The starting design was a 78-residue helical minibinder, modelled with its first two helices lying against a protein-tyrosine-phosphatase from Neisseriaceae. No binding measurements enter this account; every structure and effect is a prediction.

Target: MSPQPTKILFVCLGNICRSPLAEYLCRSMAQARDLPVETASAGTSGWHDGEGMHCGSLEILDAEGIESQGFVSRRLRNQDFAAHDYLLAMDDDNLAEMERRFGRHPGKMFNITRLLSPRRHSHVPDPWYTGNFRETRDILTACCTALLDRLAAGKPLLPPEKG

Starting design: GPTPEEPFRANRLETQLYQTMNKRGKKLLMEAYNEAMQGGDPRAAYEIYREMARDPNLTPEQRESIEWLIRYYRAQFQ

Modelled complex:
């Protein structure tokens, strides 16, 4: 039997710009590397529930040849914690809301930019406000590369906390 | 200025247009979006949507969406 996939949930505010882009980028990168990874995404709000991915994120995925048909925005659900191995926030506001719902779980739920070494970014910028989907894509690509490198090496996603 | 729900409607319409338009329409739509959002130039976005509205092959749904977006962007600089 194939190894059990690592299940990753990407979480942002609206689930139309950042977390869907992360979901599809990471899935495509994992498939290209033949890594057993399953991805999903959700929002901390219900503002866009039932809507499609933002056209700016669709443009990025189209340019990279990544199919995203069937994506539907949704709110984070209680069962998401148990259903996934990692829940990765796009920013600290997302993480705080996840912690309000599920408690603090620093090895399982954390800000995705902590995967960067050095950590050049404190968050994944929200292109709903910046208009800059390329910047968001570049940061997510770097985060997902670091993520998949650690999974491929059998390493924990984050180094142990220093204290 | 626009009501709080208008940016959400603009997003839905732009996403639906993106998903249904051909390659040239997608390119113009993203140019309009980028002019408004990164360029701070809703007039440029308005003019691009007006150019898109001249396409005789738009479906009724696409035309309705583009006409709404024309008014949406016009309101931001007039």
């Amino acid at each position: 039997m194939s190894p059990q996939p690592t299940k990753i949930l990407f979480v942002c505010l609206g689930n139309i710009c950042r977390s869907p882009l992360a979901e599809y980028l990471c899935r495509s990168m994992a498939q290209a590397r033949d890594l057993p990874v399953e991805t999903a995404s959700a929002g901390t709000s219900g503002w866009h529930d039932g809507e499609g991915m933002h056209c700016g994120s669709l443009e990025i995925l189209d340019a990279e040849g990544i199919e995203s048909q069937g994506f539907v925005s949704r709110r984070l659900r209680n069962q998401d914690f148990a259903a996934h191995d990692y829940l990765l926030a796009m920013d600290d506001d997302n993480l705080a809301e996840m912690e309000r719902r599920f408690g603090r779980h620093p090895g399982k739920m954390f800000n995705i930019t902590r995967l960067l070494s050095p950590r050049r970014h404190s968050h994944v910028p929200d292109p709903w406000y910046t208009g800059n989907f390329r910047e968001t894509r570049d940061i997510l690509t770097a985060c997902c590369t670091a993520l998949l490198d650690r999974l491929a090496a059998g390493k924990p996603l984050l180094p142990p906390e220093k204290g | 200025g626009p009501t709080p729900e208008e940016p959400f409607r603009a997003n839905r319409l732009e996403t639906q247009l993106y998903q249904t338009m051909n390659k040239r329409g997608k390119k113009l739509l993203m140019e309009a979006y980028n002019e408004a959002m990164q360029g701070g130039d809703p007039r440029a976005a308005y003019e691009i949507y007006r150019e898109m509205a001249r396409d005789p092959n738009l479906t009724p749904e696409q035309r309705e969406s583009i006409e709404w977006l024309i008014r949406y962007y016009r309101a931001q600089f007039q």

On binder helix 1, Phe8 sat against the target's Trp47, His48 and Trp128, while Asn11 and Arg12 engaged target Glu51. Binder Thr15 hydrogen-bonded to the target backbone at Met53 and Cys55, and binder Tyr18 lay along the target helix running from Cys55 to Asp62. From helix 2, Leu29 and Met30 met target Cys55, Tyr33 met target His54 and Phe133, and Gln38 reached the target's Gly131 loop. Each candidate was compared with the parent sequence, meaning the best design up to that point.

The first candidate combined Q38R and W68F. Binder Gln38 had touched target Gly131 and Asn132, hydrogen-bonding to the Gly131 backbone, while Trp68 on helix 4 had no lasting contact. Predicted binding was enhanced, and this became the parent sequence. Arg38 stayed against the loop without that hydrogen bond, Phe68 remained off the interface, and binder Asn11 lost its bond to target Glu51. These contacts did not explain the gain.

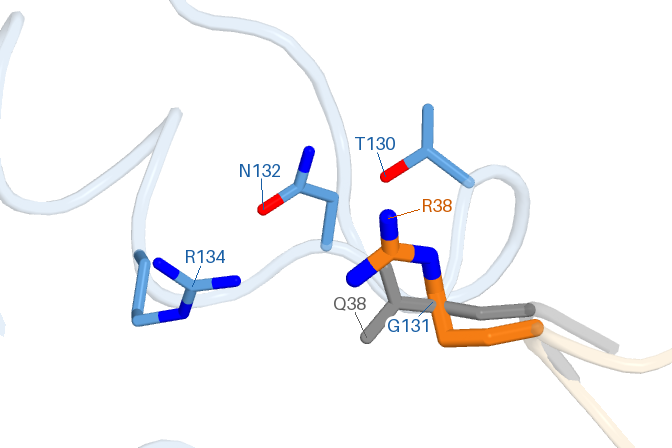
Q38R beside target Thr130, Gly131, Asn132 and Arg134, with the old side chain gray, the new one orange and target residues blue. Each close-up shows one of several predicted models, with close polar atoms joined by dashes; the text goes by what most predictions agree on, which may be fewer bonds.

Next came R9E, K23P and R50E, on binder helices 1, 2 and 3, all at positions without a persistent target contact. The variant's predicted affinity decreased. The new residues also stayed clear, but binder Leu29 lost touch with target Cys55. The charge reversals or the proline may have acted indirectly.

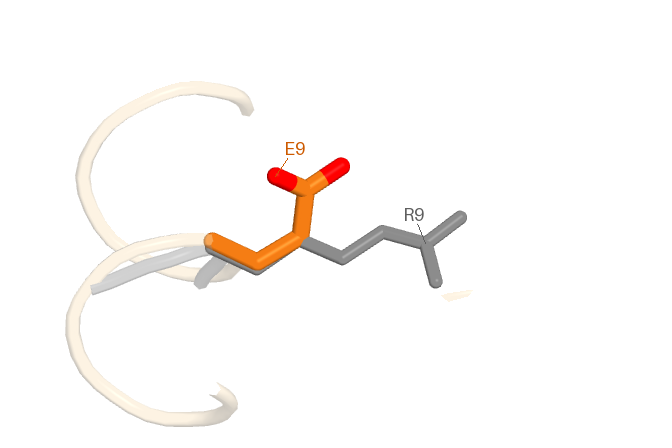
R9E, with no target residue near enough to draw.

N11S, M30V and Y33Q replaced binder residues that had touched, respectively, the target's Trp128, its Cys55 and Glu59, and its His54 and Phe133. For predicted binding, the set was very harmful. The pose shifted, with Ser11 hydrogen-bonding to target Glu51, Val30 adding target Gly56, and Gln33 bonding to target His54 and the Cys55 backbone. However, position 33 no longer reached target Phe133, binder Phe8 left target Trp128, and binder Arg12 lost its salt bridge. New polar bonds apparently could not replace the aromatic packing.

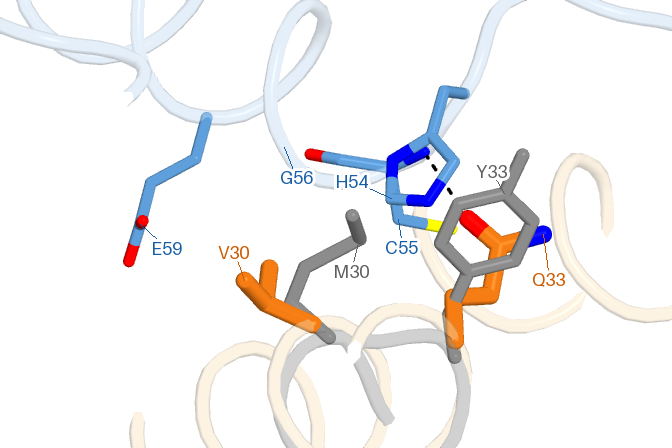
Y33Q and M30V near target His54, Cys55, Gly56 and Glu59, with the old binder superposed on the new pose.

R12H, E14I and R38T altered the binder's salt bridge to target Glu51, a glancing contact with target Cys55, and the contact with the Gly131 loop. Set against the parent sequence, this candidate was far inferior in predicted binding. It could not be placed reliably, so its contacts were unknown. Shortening both arginines may have cost reach.

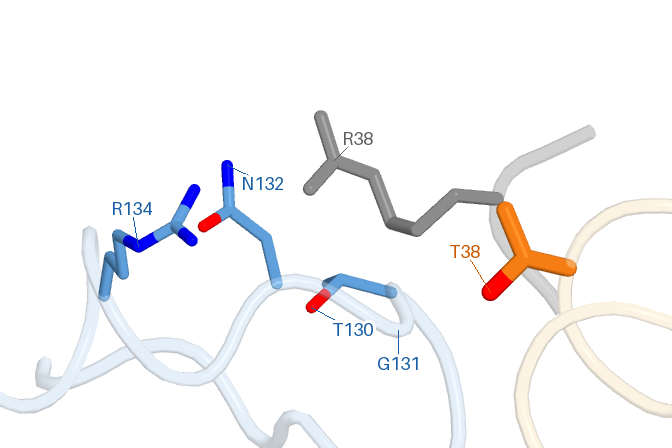
R38T beside target Thr130, Gly131, Asn132 and Arg134.

G25Q and R50E changed positions on binder helices 2 and 3 that had no regular contact with the target. The pair was expected to weaken the complex. Neither new side chain engaged the target, leaving the result unexplained, although R50E had now featured in two setbacks.

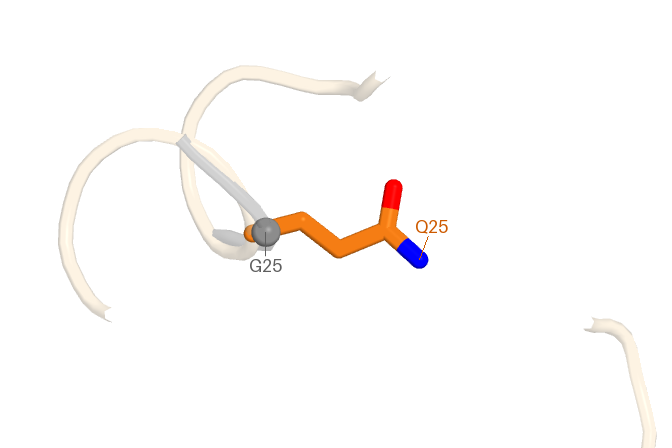
G25Q, with no target residue within drawing range.

P7M, M37T and R38H followed. Binder Pro7 had grazed target Trp128, Met37 had brushed Trp128 and Gly131, and Arg38 had rested on the Gly131 loop. The computed consequence was weakened binding. Met7 still only grazed Trp128, His38 kept the loop contacts, and Thr37 brushed Gly131 alone. Threonine is short and a poor helix former, which may have contributed.

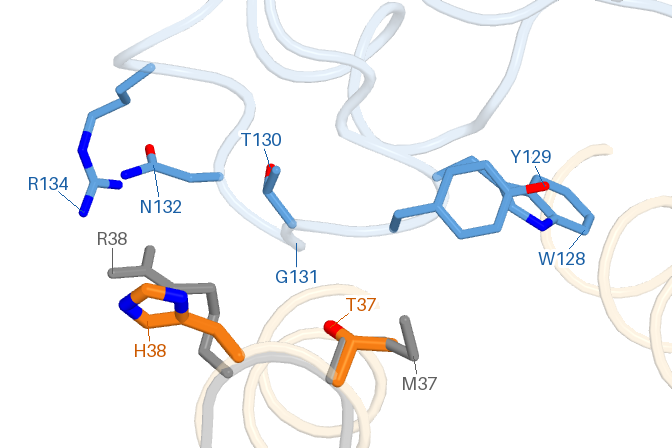
R38H and M37T beside the target stretch from Trp128 to Asn132, plus Arg134.

Another candidate carried P7F, R9E and G25Q. Of the original binder residues, only Pro7 had a contact, its light one with target Trp128. Predicted binding was enhanced, and all three substitutions entered the parent sequence. Phe7 now lay against Trp128, while Glu9 and Gln25 stayed off the interface. Binder Asn11 and Thr15 gained target His54, and Met37 settled onto target Gly131. In exchange, binder Arg12 lost its salt bridge and Thr15 lost its hold on target Gly52 and Met53.

An aromatic ring against tryptophan was the likeliest source of the gain, though it was not isolated. R9E and G25Q had each failed alongside R50E, adding to the suspicion around that substitution.

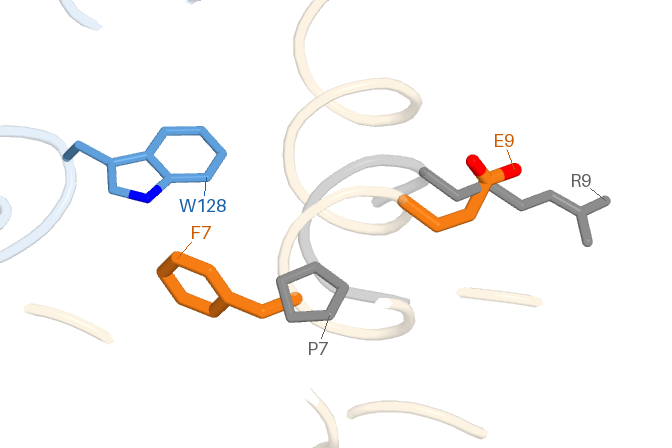
P7F and R9E, shown with target Trp128.

In T15S, Y18F and Y33G, binder Thr15 had touched target His54 and bonded to the Cys55 backbone. Tyr18 had spanned target Cys55, Leu58, Glu59 and Asp62, hydrogen-bonding to the last, and Tyr33 had covered target His54, Gly131 and Phe133. Predicted affinity decreased sharply, with no trustworthy pose. Losing a methyl group, a hydroxyl and an entire side chain probably removed too much of the interface.

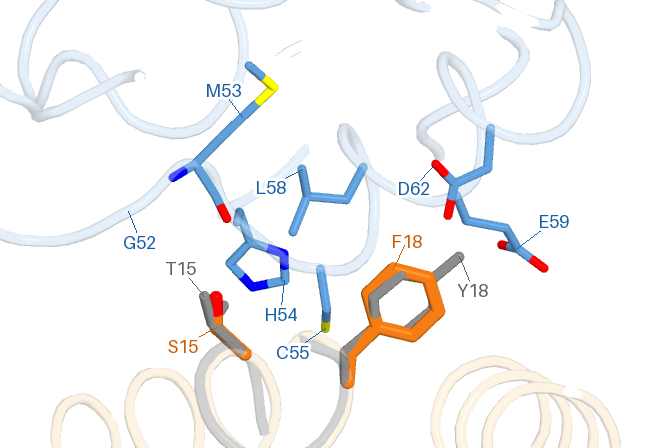
Y18F and T15S overlaid on the earlier pose, near target His54, Cys55, Leu58 and Asp62.

L29I, M30L and R38K were chemically conservative. Binder Leu29 and Met30 had flanked target Cys55, with Met30 also reaching Glu59, and Arg38 had met the Gly131 loop. For predicted binding they were very harmful, and the placement became uncertain. Perhaps the fit around Cys55 depended on shape as well as hydrophobicity.

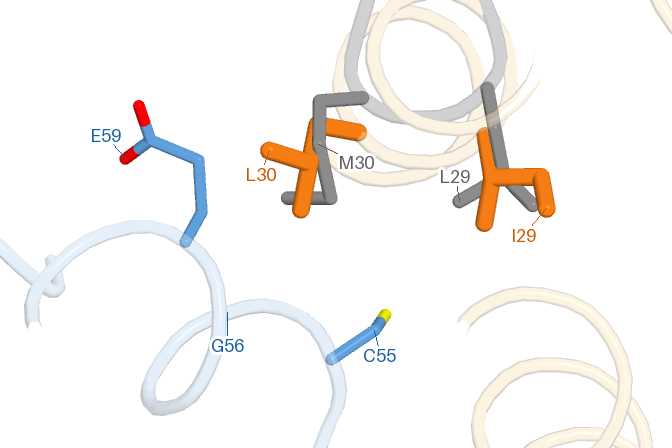
M30L and L29I near target Cys55, Gly56 and Glu59.

Y33V, M37V and R38Q all fell on binder helix 2, whose original side chains shared target Gly131, with Tyr33 extending to His54 and Phe133. Against the parent sequence, modelled binding was far inferior, and no dependable pose emerged. Glutamine had been accommodated at position 38 in the starting design, so the short, branched valines were the stronger suspects.

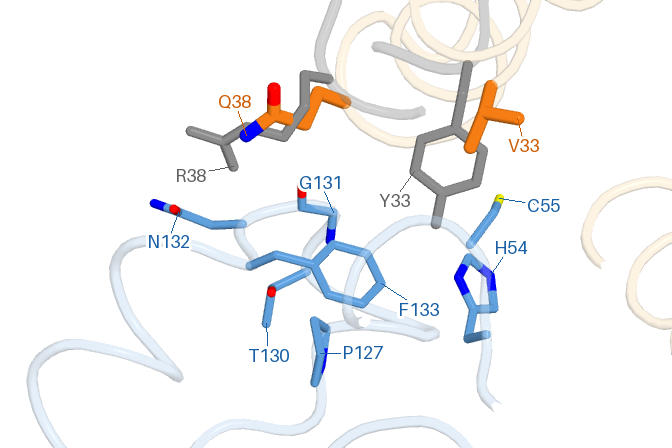
R38Q and Y33V near target His54, Gly131, Asn132 and Phe133.

Y18F, N34E and R38Y involved the binder tyrosine bonded to target Asp62, an asparagine skimming target Gly131, and the arginine on that same loop. They were expected to weaken the complex greatly, and the model settled on no clear arrangement. Phenylalanine cannot make tyrosine's hydrogen bond, a plausible cost shared with the earlier Y18F candidate.

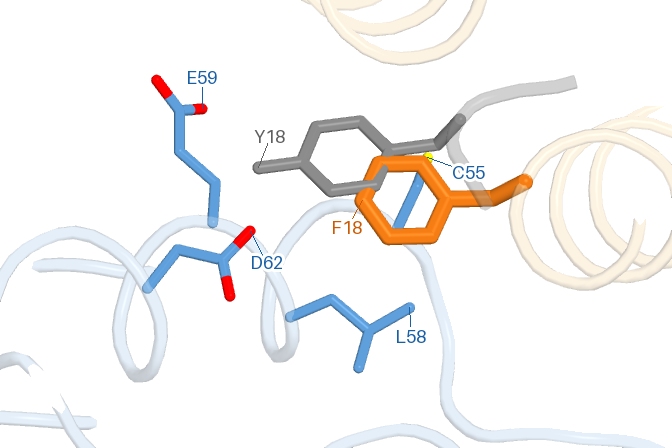
Y18F beside target Cys55, Leu58, Glu59 and Asp62.

F7L, F8L and K26V came next. Both binder phenylalanines had touched target Trp128, Phe8 also met Trp47 and His48, and Lys26 had formed a salt bridge with target Asp62. The predicted consequence was much weaker binding, without a credible pose. Leucine lacks a flat ring to offer that aromatic patch, and valine cannot pair with a carboxylate, so either loss could have mattered.

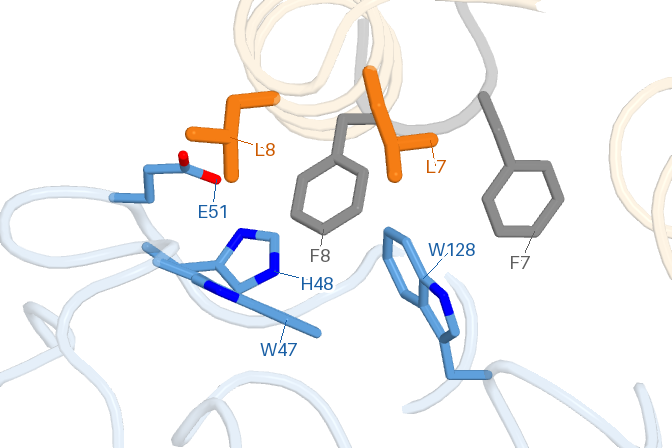
F8L and F7L near target Trp47, His48, Glu51 and Trp128.

F8E and M37L replaced the binder ring amid target Trp47, His48 and Trp128 and the methionine against target Gly131. Predicted binding was greatly diminished, and the pose was unresolved. Putting a charge into that aromatic patch seemed the likelier problem.

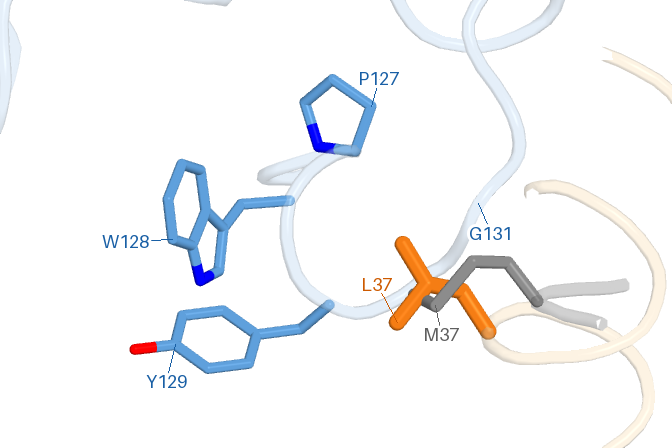
M37L beside target Pro127, Trp128, Tyr129 and Gly131.

Y18L and Y33E exchanged the binder tyrosines lying along the target's Cys55 helix and across its His54 and Phe133. The variant's computed affinity fell steeply, leaving no reliable placement. Neither replacement could supply a broad ring surface, which probably mattered at one or both sites.

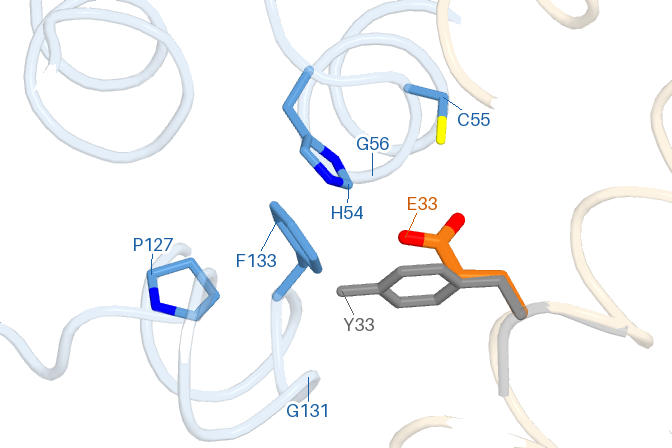
Y33E overlaid on the earlier pose, near target His54, Cys55, Gly131 and Phe133.

In F7L, N11H and L29I, binder Phe7 and Asn11 had shared target Trp128, Asn11 had also hydrogen-bonded to target His54, and Leu29 had touched target Cys55. The combination was very harmful to predicted binding. Leu7 and His11 still reached Trp128, but His11 lost His54 and Ile29 left Cys55. Binder Thr15 and Met37 also slipped off target His54 and Gly131, although Met30 gained target Gly56. Loosening around His54 and Cys55 was a plausible cause.

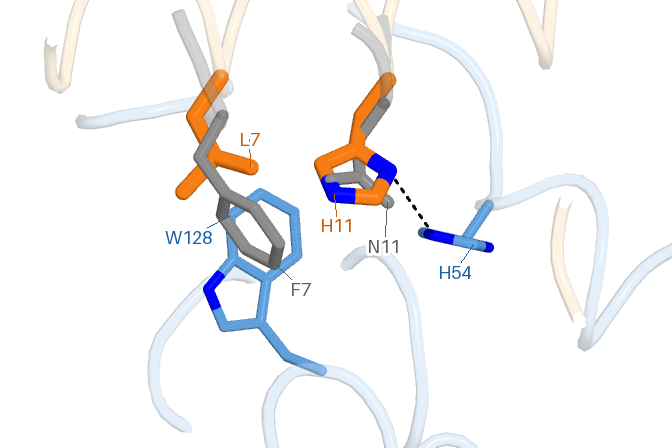
N11H and F7L with target His54 and Trp128.

N11L, K26N and M30R changed the binder residues that bonded to target His54, paired with Asp62, and lay against Cys55 and Glu59. Compared with the parent sequence, predicted binding was far inferior and the pose doubtful. The set gave up polar pairings while bringing charge to a packing position, any of which might have hurt.

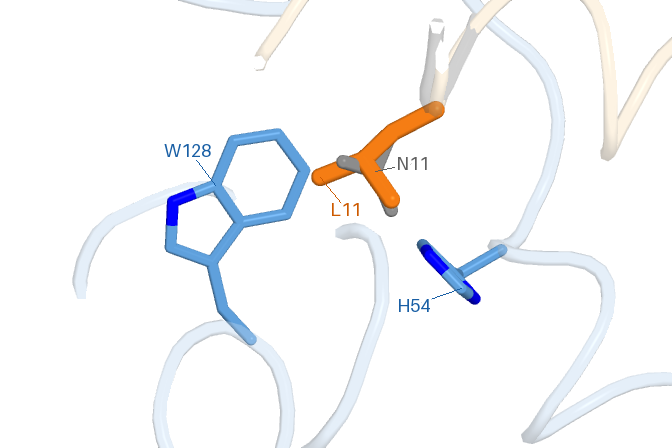
N11L overlaid on the earlier pose, beside target His54 and Trp128.

F8L, Y18H and Q19E affected binder helix 1, where Phe8 met the target's aromatic patch and Tyr18 and Gln19 shared target Leu58. They were expected to weaken the complex severely, and no convincing pose was found. Besides the smaller side chains at 8 and 18, Glu19 may have been unwelcome near the target's acidic Glu59 and Asp62.

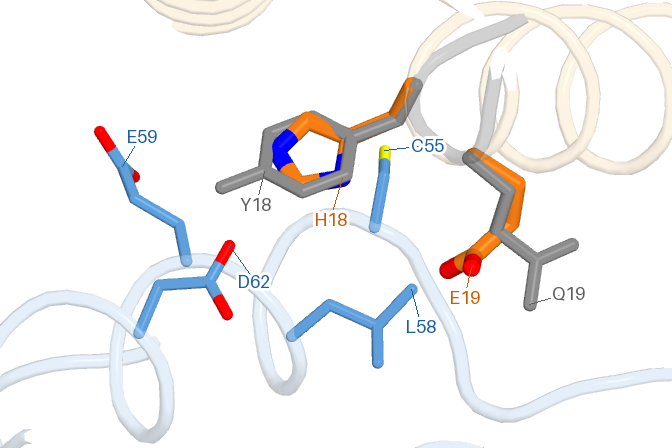
Y18H and Q19E overlaid on the earlier pose, near target Cys55, Leu58, Glu59 and Asp62.

E14Q, K23P and R54Q replaced binder Glu14, which grazed target Cys55, and residues on helices 2 and 3 with no sustained contact. The predicted consequence was strengthened binding, and all three were kept. Their own contacts were unchanged, but binder Thr15 regained target Gly52, Met30 added target Gly56, and Arg38 hydrogen-bonded to the target's Thr130 backbone. Removing a negative charge near an acidic surface, or stiffening the start of helix 2 with proline, might have helped the binder settle.

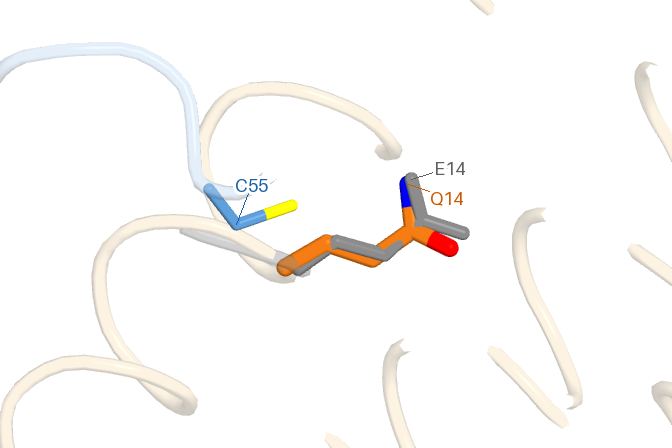
E14Q beside target Cys55.

That last candidate was the best overall, with a confidently modelled interface and far better predicted binding than the starting design. It carried P7F, R9E, E14Q, K23P, G25Q, Q38R, R54Q and W68F.

Final design: GPTPEEFFEANRLQTQLYQTMNPRQKKLLMEAYNEAMRGGDPRAAYEIYREMAQDPNLTPEQRESIEFLIRYYRAQFQ

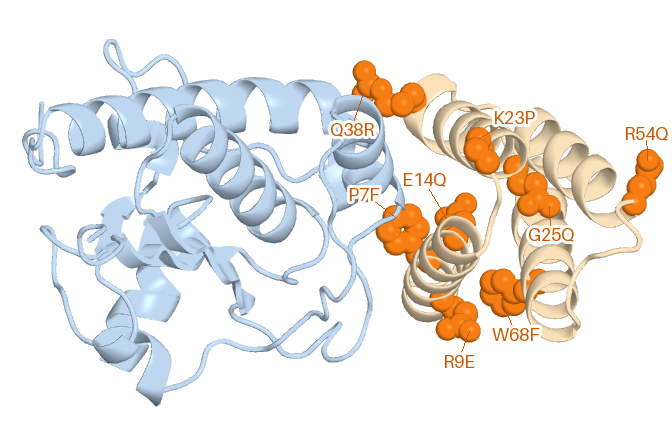
The final complex, with the target pale blue, the binder pale orange and side chains that differ from the start as orange spheres.

Because substitutions always came in groups, the preferences at single positions remained inferences. The predictions favored aromatic rings at binder positions 7 and 8 against target Trp128, with position 8 also covering Trp47 and His48. Around target His54 and Cys55, they favored the small hydrogen-bonding Asn11 and Thr15, the hydrophobic Leu29 and Met30, and a Tyr33 ring extending to target Phe133. Target Asp62 was best served by the binder's Tyr18 hydroxyl and Lys26 charge, and the Gly131 loop by the long side chains of Met37 and Arg38.

The predictions argued against shrinking the aromatic residues, placing charges at packing positions, or assuming that similar hydrophobic residues were interchangeable. R50E was also suspect despite lying off the interface. The favored designs kept the central contact residues and varied those around them.